Client: A phenylalanine juts from a helix of bacterial Peptidase M15, at the site where my 82-residue minibinder is modelled to sit.

The target sequence is: MLESDFWEFIEYFKQQEFDCKCGCNTNNISEKLVRQLNNARFISGYSFKINSACRCENHNVSVGGSLDSSHKKGLAVDIAVVNSDMRYSILSTLIECGFSRIGIYKNFIHVDIDDDKPQDVIWYK

The starting binder is: DKYMEERIKIYLKMIRMPPSEPKELIISFRLGIRLVEGNEKYKEEREEIEKLLAEFKKDLDNMEKYWKKLIKIAEKMLKKSQ

Predicted starting complex, target first:
Amino acid sequence: MLESDFWEFIEYFKQQEFDCKCGCNTNNISEKLVRQLNNARFISGYSFKINSACRCENHNVSVGGSLDSSHKKGLAVDIAVVNSDMRYSILSTLIECGFSRIGIYKNFIHVDIDDDKPQDVIWYK
Amino acid sequence: DKYMEERIKIYLKMIRMPPSEPKELIISFRLGIRLVEGNEKYKEEREEIEKLLAEFKKDLDNMEKYWKKLIKIAEKMLKKSQ
Repeated sequence: MLESDFWEFIEYFKQQEFDCKCGCNTNNISEKLVRQLNNARFISGYSFKINSACRCENHNVSVGGSLDSSHKKGLAVDIAVVNSDMRYSILSTLIECGFSRIGIYKNFIHVDIDDDKPQDVIWYK
Repeated sequence: DKYMEERIKIYLKMIRMPPSEPKELIISFRLGIRLVEGNEKYKEEREEIEKLLAEFKKDLDNMEKYWKKLIKIAEKMLKKSQ
């Protein structure tokens, strides 16, 4: 769990936005991930709504997440997307700010900084 | 104006806690350039950031050059040991 003084330097996100959605309050979010998101948000024309970030084991299973999910490592977020203009704008800012693992889904963009996985990839589902 | 004052304050807040990896600092420079892009009031500062970024990238290239030289020295030592 990141220290409270770290969050004083983060303008666009609060710690609880990255809590596991099951209510257990698991929050192992990576400092690097939060900084990169904050950088992207600074230049974005859209606010980032975090649909999913940290996941405890039980929550990951309940949502159909993989055994090696980057969400369990605190290395991933899913950002809500409601239309094509929003998708393009958020995607371009994520790439500009150094994200190299991006998943395109119908109503969200998955992004992670998991160095254990293939880099410089965009996938869709 | 009040909009730019707010944006500059946010930018300062972001860069006062620098990332640990030097390559990530390139993003910080780019954000500064984007902050004042097309704004004639801050043209001098934009140019200063651009110049500083160019110098920083050169230093990163030099760091990689020294690392490559170290590898070559180690390869030479290995050859001597055979």

Consultant: That is target Phe42, which meets both of the binder's first two helices. The loop between them lies by target Phe6, Phe9 and Arg35. All the structures and binding effects here are computed, with none measured at the bench.

Client: My replacements are all in the binder. I'm tempted to drop the mutant pairing tyrosine 11 to phenylalanine with isoleucine 27 to alanine. Tyr11 rests on target Phe42, and Ile27 on target Asn39 and Cys97. Would I miss a better binder?

Consultant: Yes, keep it; it is predicted to bind better and becomes the incumbent, the design we build on. Phe11 only grazes target Phe42, and Ala27 target Asn39, but binder Leu35 now reaches that ring and binder Pro18 gains a backbone hydrogen bond to target Arg35. Less bulk may let the binder settle differently.

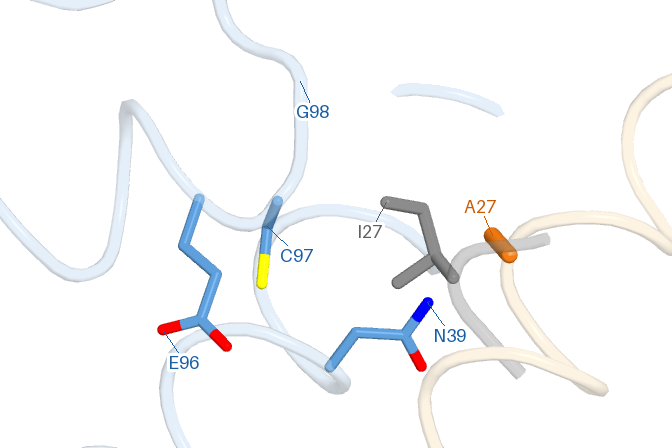
Isoleucine 27 to alanine near target Asn39 and Cys97, with the old side chain gray, the new one orange and target residues blue. Dashes in these pictures mark polar contacts in a single prediction; the text follows the consensus of the predictions, so the two can differ.

Client: Arg7 lies against target Phe42 and hydrogen-bonds to its backbone, while Arg34 touches target Ile43 and salt-bridges target Glu96. Does arginine 7 to lysine with arginine 34 to tyrosine make the association less stable?

Consultant: Yes, the modelled association is less stable. Lys7 keeps both interactions and Tyr34 still meets target Ile43, so the lost salt bridge is the likeliest cause.

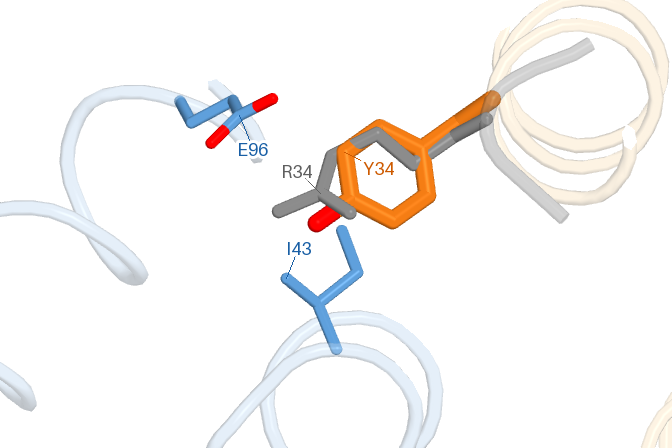
Arginine 34 to tyrosine beside target Ile43 and Glu96.

Client: Leu31 nestles among target Asn39, Phe42 and Ile43, and Leu35 touches the same ring. How should leucine 31 to methionine with leucine 35 to alanine rank against the incumbent?

Consultant: Far below it in predicted binding. Both still reach target Phe42, but Met31 misses target Ile43. A flexible chain beside a very short one may cover this hydrophobic patch less snugly.

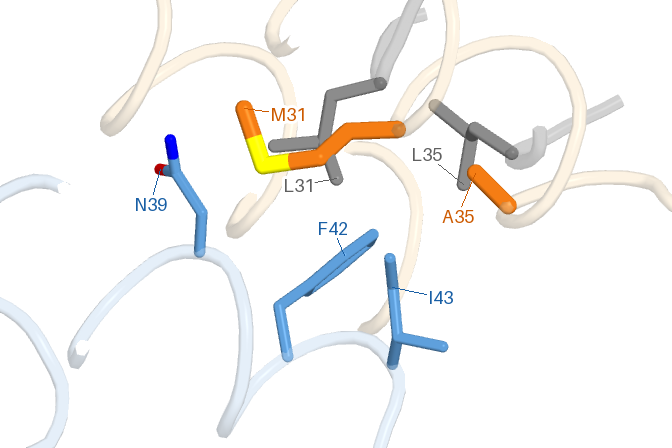
Leucine 31 to methionine and leucine 35 to alanine, with target Asn39, Phe42 and Ile43.

Client: Glu24 leans on target Lys32, and Ala27 skims target Asn39. Does glutamate 24 to asparagine with alanine 27 to isoleucine hurt binding?

Consultant: Yes, it hurts computed binding. Asn24 has no lasting contact. Ile27 regains target Asn39 and Cys97, but binder Leu35 leaves target Phe42. Either the lost charge or the restored bulk could be responsible.

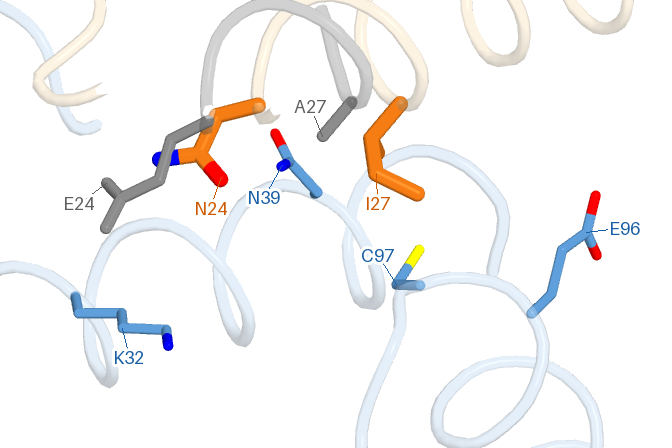
Alanine 27 to isoleucine and glutamate 24 to asparagine, with target Lys32, Asn39 and Cys97.

Client: Ile10 sits against target Glu11, Tyr12 and Phe42. If I made isoleucine 10 to lysine, plus glutamate 24 to serine beside target Lys32, would binding suffer?

Consultant: Yes, it is expected to suffer badly. No reliable bound arrangement emerges, so there are no new contacts to read. Putting a charge against aromatic rings where a hydrophobic side chain fitted may be costly.

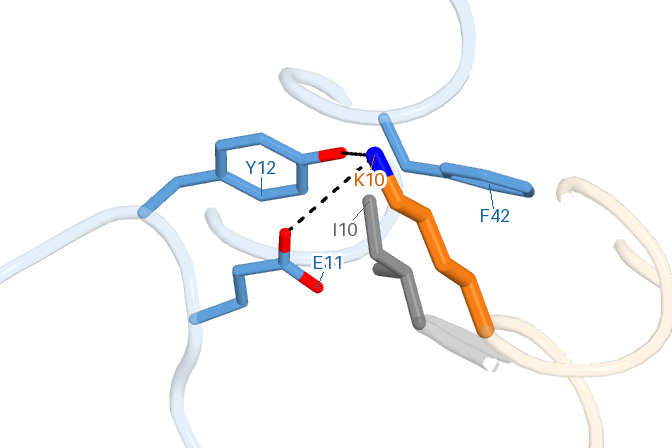
Isoleucine 10 to lysine among target Glu11, Tyr12 and Phe42.

Client: Lys13 touches target Phe9 and both lies along and salt-bridges target Glu11. Would skipping lysine 13 to arginine mean missing a better binder?

Consultant: No, drop it; predicted binding declines. Arg13 keeps the salt bridge but loses the close packing against both residues, suggesting that lysine's shape matters along with its charge.

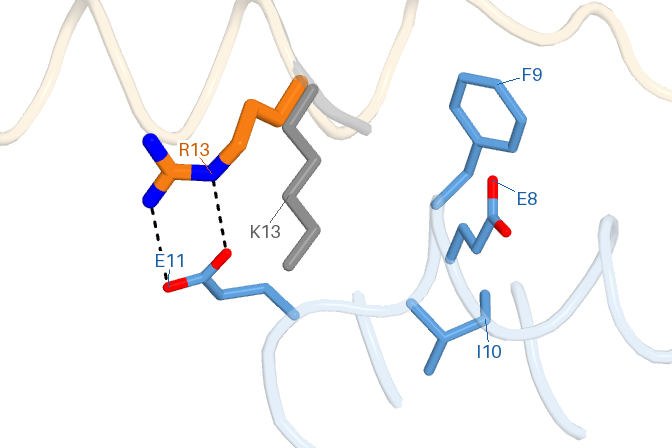
Lysine 13 to arginine beside target Phe9 and Glu11.

Client: Arg7 holds target Phe42, and Pro19 in the binder's loop rests on target Arg35. Does arginine 7 to valine with proline 19 to methionine destabilize the complex?

Consultant: Yes, greatly, in the prediction, and the binder's placement becomes uncertain. Valine cannot make arginine's side-chain hydrogen bond, and losing proline may loosen the loop.

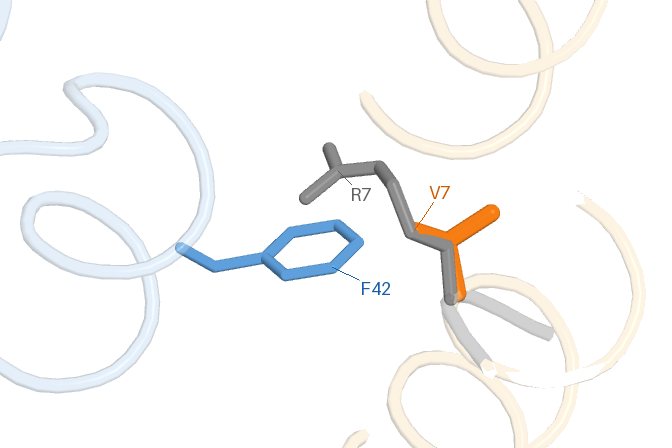
Arginine 7 to valine next to target Phe42.

Client: Met17 touches target Phe6 and Phe9, with a backbone hydrogen bond to target Arg35, while Phe29 has no stable target contact. Where does methionine 17 to leucine with phenylalanine 29 to methionine rank?

Consultant: Above the incumbent in predicted binding, so both replacements carry forward. Leu17 keeps those interactions and also presses against target Arg35, while Met29 stays off the interface. Branched leucine may fill the aromatic pocket better, though its effect isn't isolated.

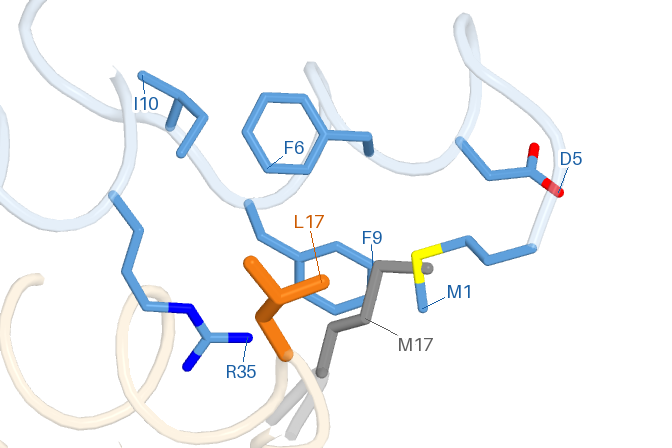
Methionine 17 to leucine among target Phe6, Phe9 and Arg35.

Client: Ile10 and Phe11 both contact target Phe42, with Ile10 also on target Glu11 and Tyr12. Does isoleucine 10 to glutamate with phenylalanine 11 to valine hurt?

Consultant: Yes, computed binding falls sharply, leaving no trustworthy geometry. Target Glu11 may repel the new glutamate, and valine offers less surface to cover the ring.

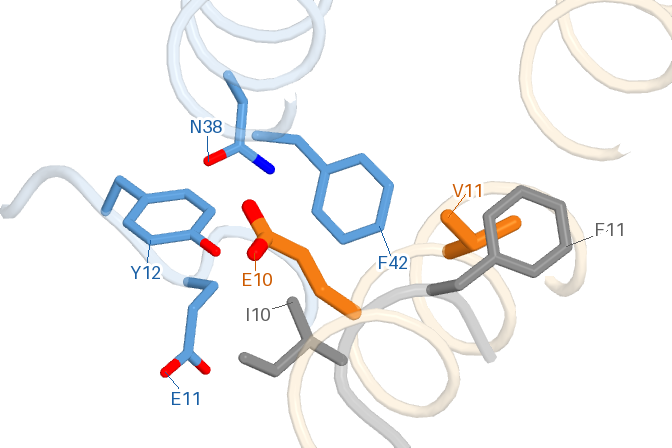
Isoleucine 10 to glutamate and phenylalanine 11 to valine, laid onto the earlier design's pose by target Glu11, Tyr12 and Phe42.

Client: Arg16 lies against target Phe9. With arginine 16 to leucine, would binding suffer?

Consultant: Yes, it is predicted to. Leu16 touches the same ring, so the contacts don't explain the decline.

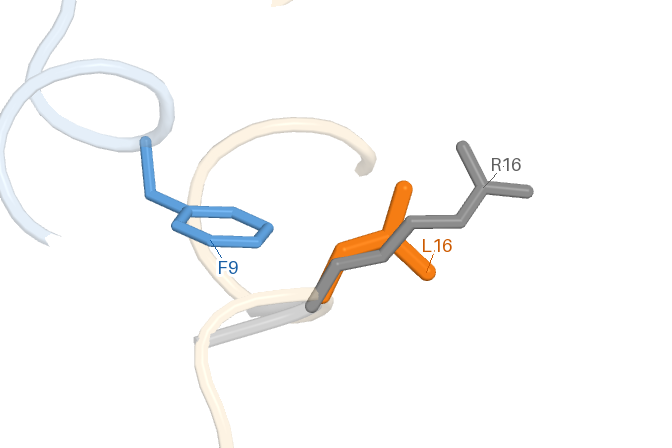
Arginine 16 to leucine beside target Phe9.

Client: Leu17 sits among target Phe6, Phe9 and Arg35, and Leu31 on target Asn39 and Phe42. Would I lose a better binder by omitting leucine 17 to glutamate with leucine 31 to tyrosine?

Consultant: No, omit it; expected binding drops steeply, and the mutant cannot be placed with confidence. A charge in the aromatic pocket, crowding by tyrosine, or both could account for that.

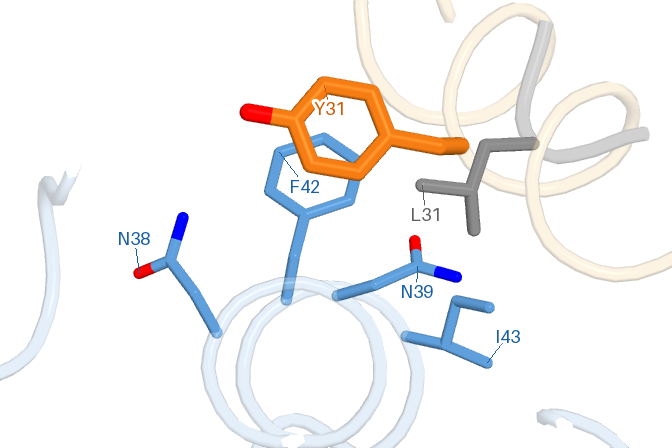
Leucine 31 to tyrosine near target Asn39, Phe42 and Ile43.

Client: Arg7 bonds to the backbone of target Phe42, a residue Leu31 also touches. Does arginine 7 to isoleucine with leucine 31 to methionine weaken the association?

Consultant: Yes, the modelled association is far less stable. Ile7 keeps the packing but loses the hydrogen bond, and Met31 keeps leucine's partners. That points toward the bond, although Met31 also appears in an earlier poor mutant.

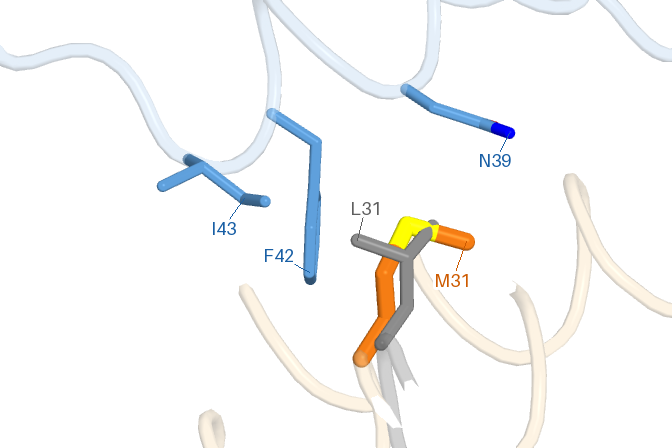
Leucine 31 to methionine against target Asn39, Phe42 and Ile43.

Client: With Leu17 between target Phe6, Phe9 and Arg35, and Leu35 on target Phe42, how does leucine 17 to arginine with leucine 35 to phenylalanine rank?

Consultant: Below the incumbent, by prediction. Phe35 keeps its partner. Arg17 keeps both rings and salt-bridges target Glu31, but comes close to positive target Arg35, which loses its backbone hydrogen bonds from binder positions 17 and 18. Repulsion may outweigh the new bridge.

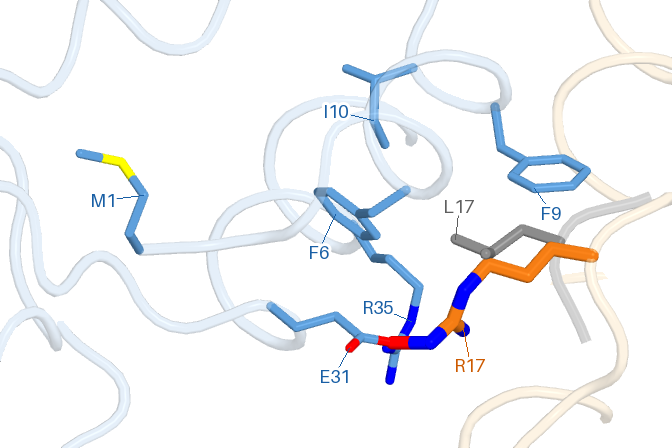
Leucine 17 to arginine among target Phe6, Phe9, Glu31 and Arg35.

Client: Leu31 covers target Asn39 and Phe42, and Arg34 meets target Ile43 and pairs with target Glu96. Does leucine 31 to glycine with arginine 34 to tryptophan hurt binding?

Consultant: Yes, predicted binding is much weaker, with no dependable model of the complex. Glycine removes the packing side chain and may unsettle the helix, while tryptophan cannot form the salt bridge.

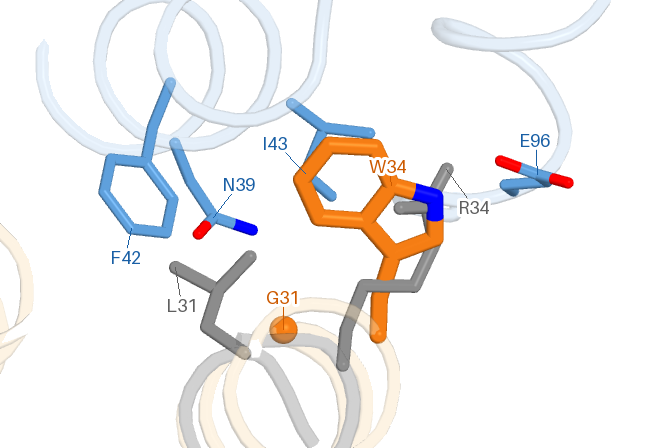
Arginine 34 to tryptophan and leucine 31 to glycine, with target Asn39, Phe42, Ile43 and Glu96.

Client: Back in the pocket where Leu17 meets target Phe6, Phe9 and Arg35, would binding suffer from leucine 17 to tyrosine alone?

Consultant: Yes, predicted binding suffers. Tyr17 keeps leucine's neighbors and adds a hydrogen bond to target Glu31, yet loses the backbone bond to target Arg35. The larger ring may displace the loop, so extra contacts need not mean a better fit.

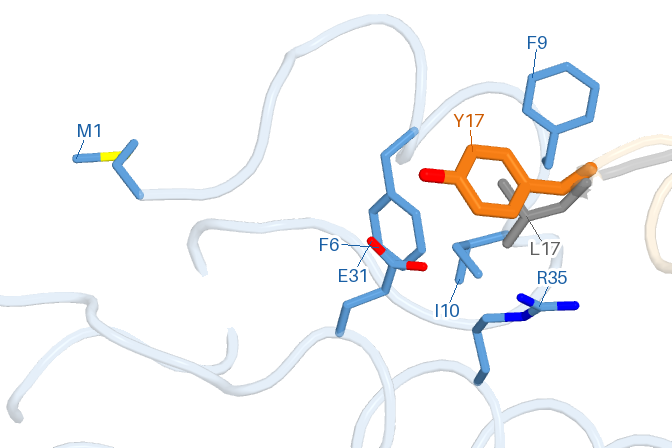
Leucine 17 to tyrosine among target Phe6, Phe9, Glu31 and Arg35.

Client: Ile10 lies on target Glu11, Tyr12 and Phe42, and Leu17 occupies that same pocket. Would leaving out isoleucine 10 to lysine with leucine 17 to isoleucine cost me a better binder?

Consultant: No, leave it out; computed binding is far worse, and the bound position is unclear. Both mutants carrying Lys10 end this way, which casts suspicion on it, though isoleucine's different branching could also disturb the loop.

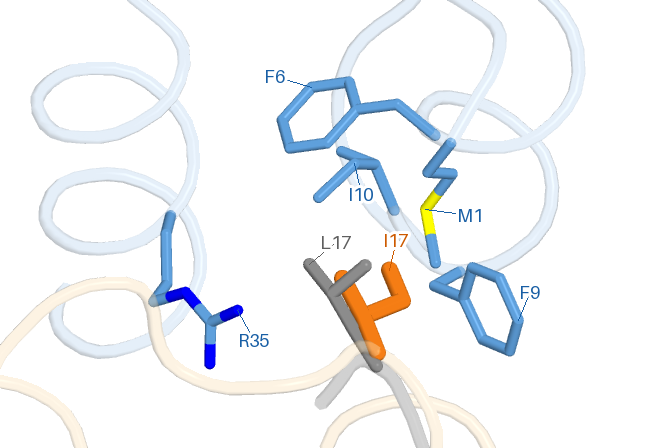
Leucine 17 to isoleucine, laid onto the earlier design's pose near target Phe6, Phe9 and Arg35.

Client: Ser81, in the binder's fourth helix, makes no persistent contact with the target. Does serine 81 to alanine make the association less stable?

Consultant: No, the modelled association becomes far more stable, and this mutant is the new incumbent. Ala81 is also away from the target, so the contacts don't account for the gain. Alanine favors helices more than serine does and might steady the fold, but that is conjecture.

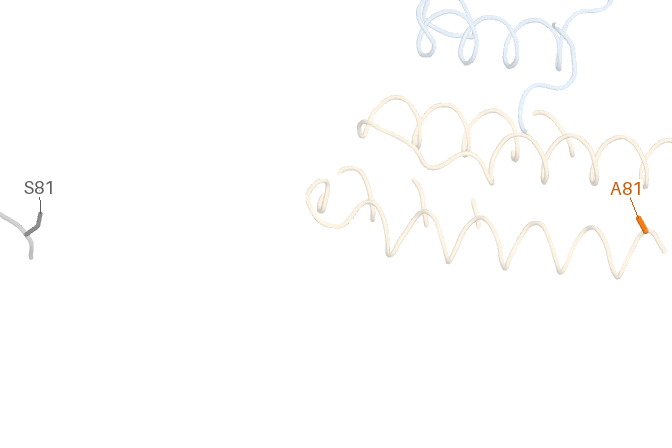
Serine 81 to alanine, with the old binder laid onto the new pose and no target residue near enough to draw.

Client: Arg7 still bonds to target Phe42, and Glu24 now lies along and salt-bridges target Arg35. How should arginine 7 to methionine with glutamate 24 to tyrosine rank?

Consultant: Far below the incumbent in expected binding. Met7 touches the ring without the hydrogen bond, and Tyr24 rests on target Lys32 and Arg35 without a salt bridge. Binder Leu17 loses its backbone bond too, while target Lys32 loses its bridge to binder Glu21 and comes near positive binder Lys23. Packing alone probably cannot replace those polar links.

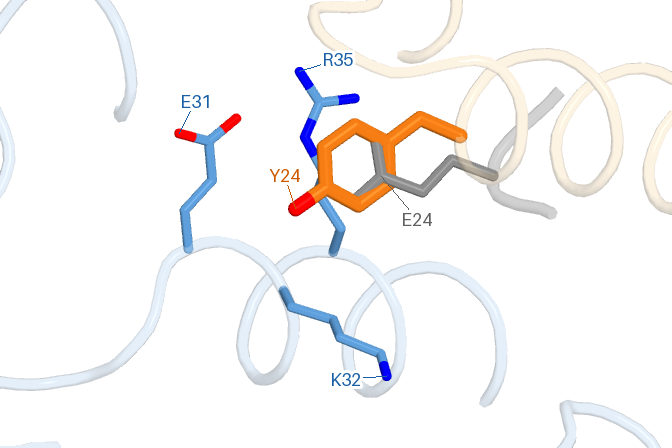
Glutamate 24 to tyrosine beside target Glu31, Lys32 and Arg35.

Client: With Phe11 on target Phe42 and Glu24 paired with target Arg35, does phenylalanine 11 to tyrosine with glutamate 24 to aspartate hurt?

Consultant: No, predicted binding is essentially unchanged, and the incumbent stays. Tyr11 meets the same ring and Asp24 keeps the salt bridge, although binder Leu17 loses its backbone bond. An aromatic ring and a negative charge seem to suffice at these two positions.

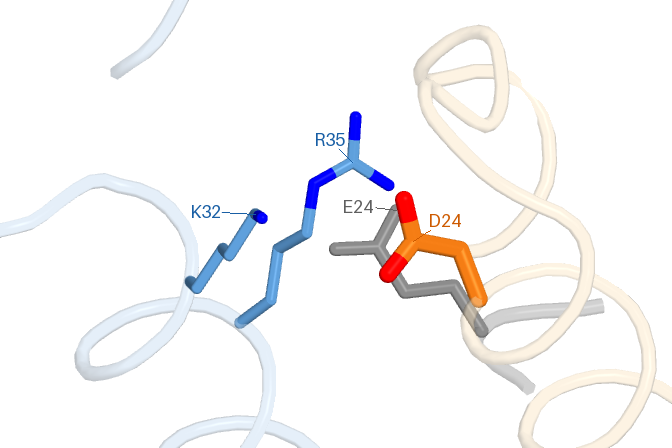
Glutamate 24 to aspartate beside target Lys32 and Arg35.

Client: Which design comes out best overall?

Consultant: The one carrying tyrosine 11 to phenylalanine, methionine 17 to leucine, isoleucine 27 to alanine, phenylalanine 29 to methionine and serine 81 to alanine. It is predicted to bind far better than the start, with a confidently modelled interface.

Its sequence is: DKYMEERIKIFLKMIRLPPSEPKELIASMRLGIRLVEGNEKYKEEREEIEKLLAEFKKDLDNMEKYWKKLIKIAEKMLKKAQ

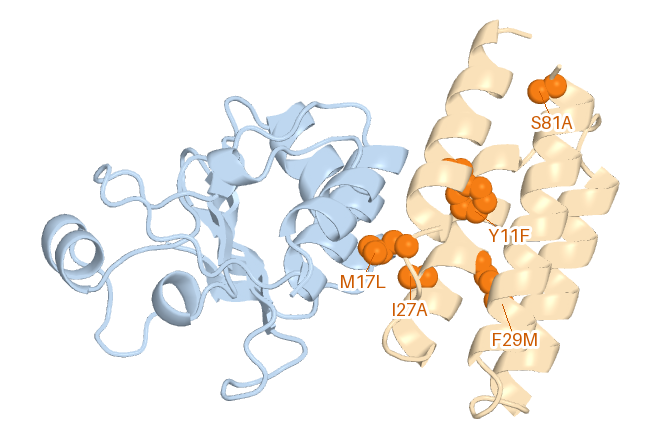
The whole final complex, with the target pale blue, the binder pale orange and side chains that differ from the start as orange spheres.

Client: So what does this target want from a binder?

Consultant: The predictions favor a hydrophobic collar around target Phe42, made of binder Ile10, Met14, Leu31, Leu35 and an aromatic ring at 11. They also favor leucine at binder position 17, between target Phe6 and Phe9, with the loop's backbone bonded to target Arg35.

Around that core, they favor a long hydrogen-bond donor at binder position 7 for the backbone of target Phe42, Lys13 for target Glu11, Arg16 over target Phe9, and Arg34 for target Glu96. Acidic side chains at binder positions 21 and 24 meet target Lys32 and Arg35. Alanine suits position 81 and perhaps 27.

They disfavor charges at binder positions 10 and 17, a bulky ring at 17, nonpolar side chains at 7, giving up leucine at 31, and breaking the salt bridges at 24 and 34. Most of those warnings rest on paired replacements, so each position's share remains an inference.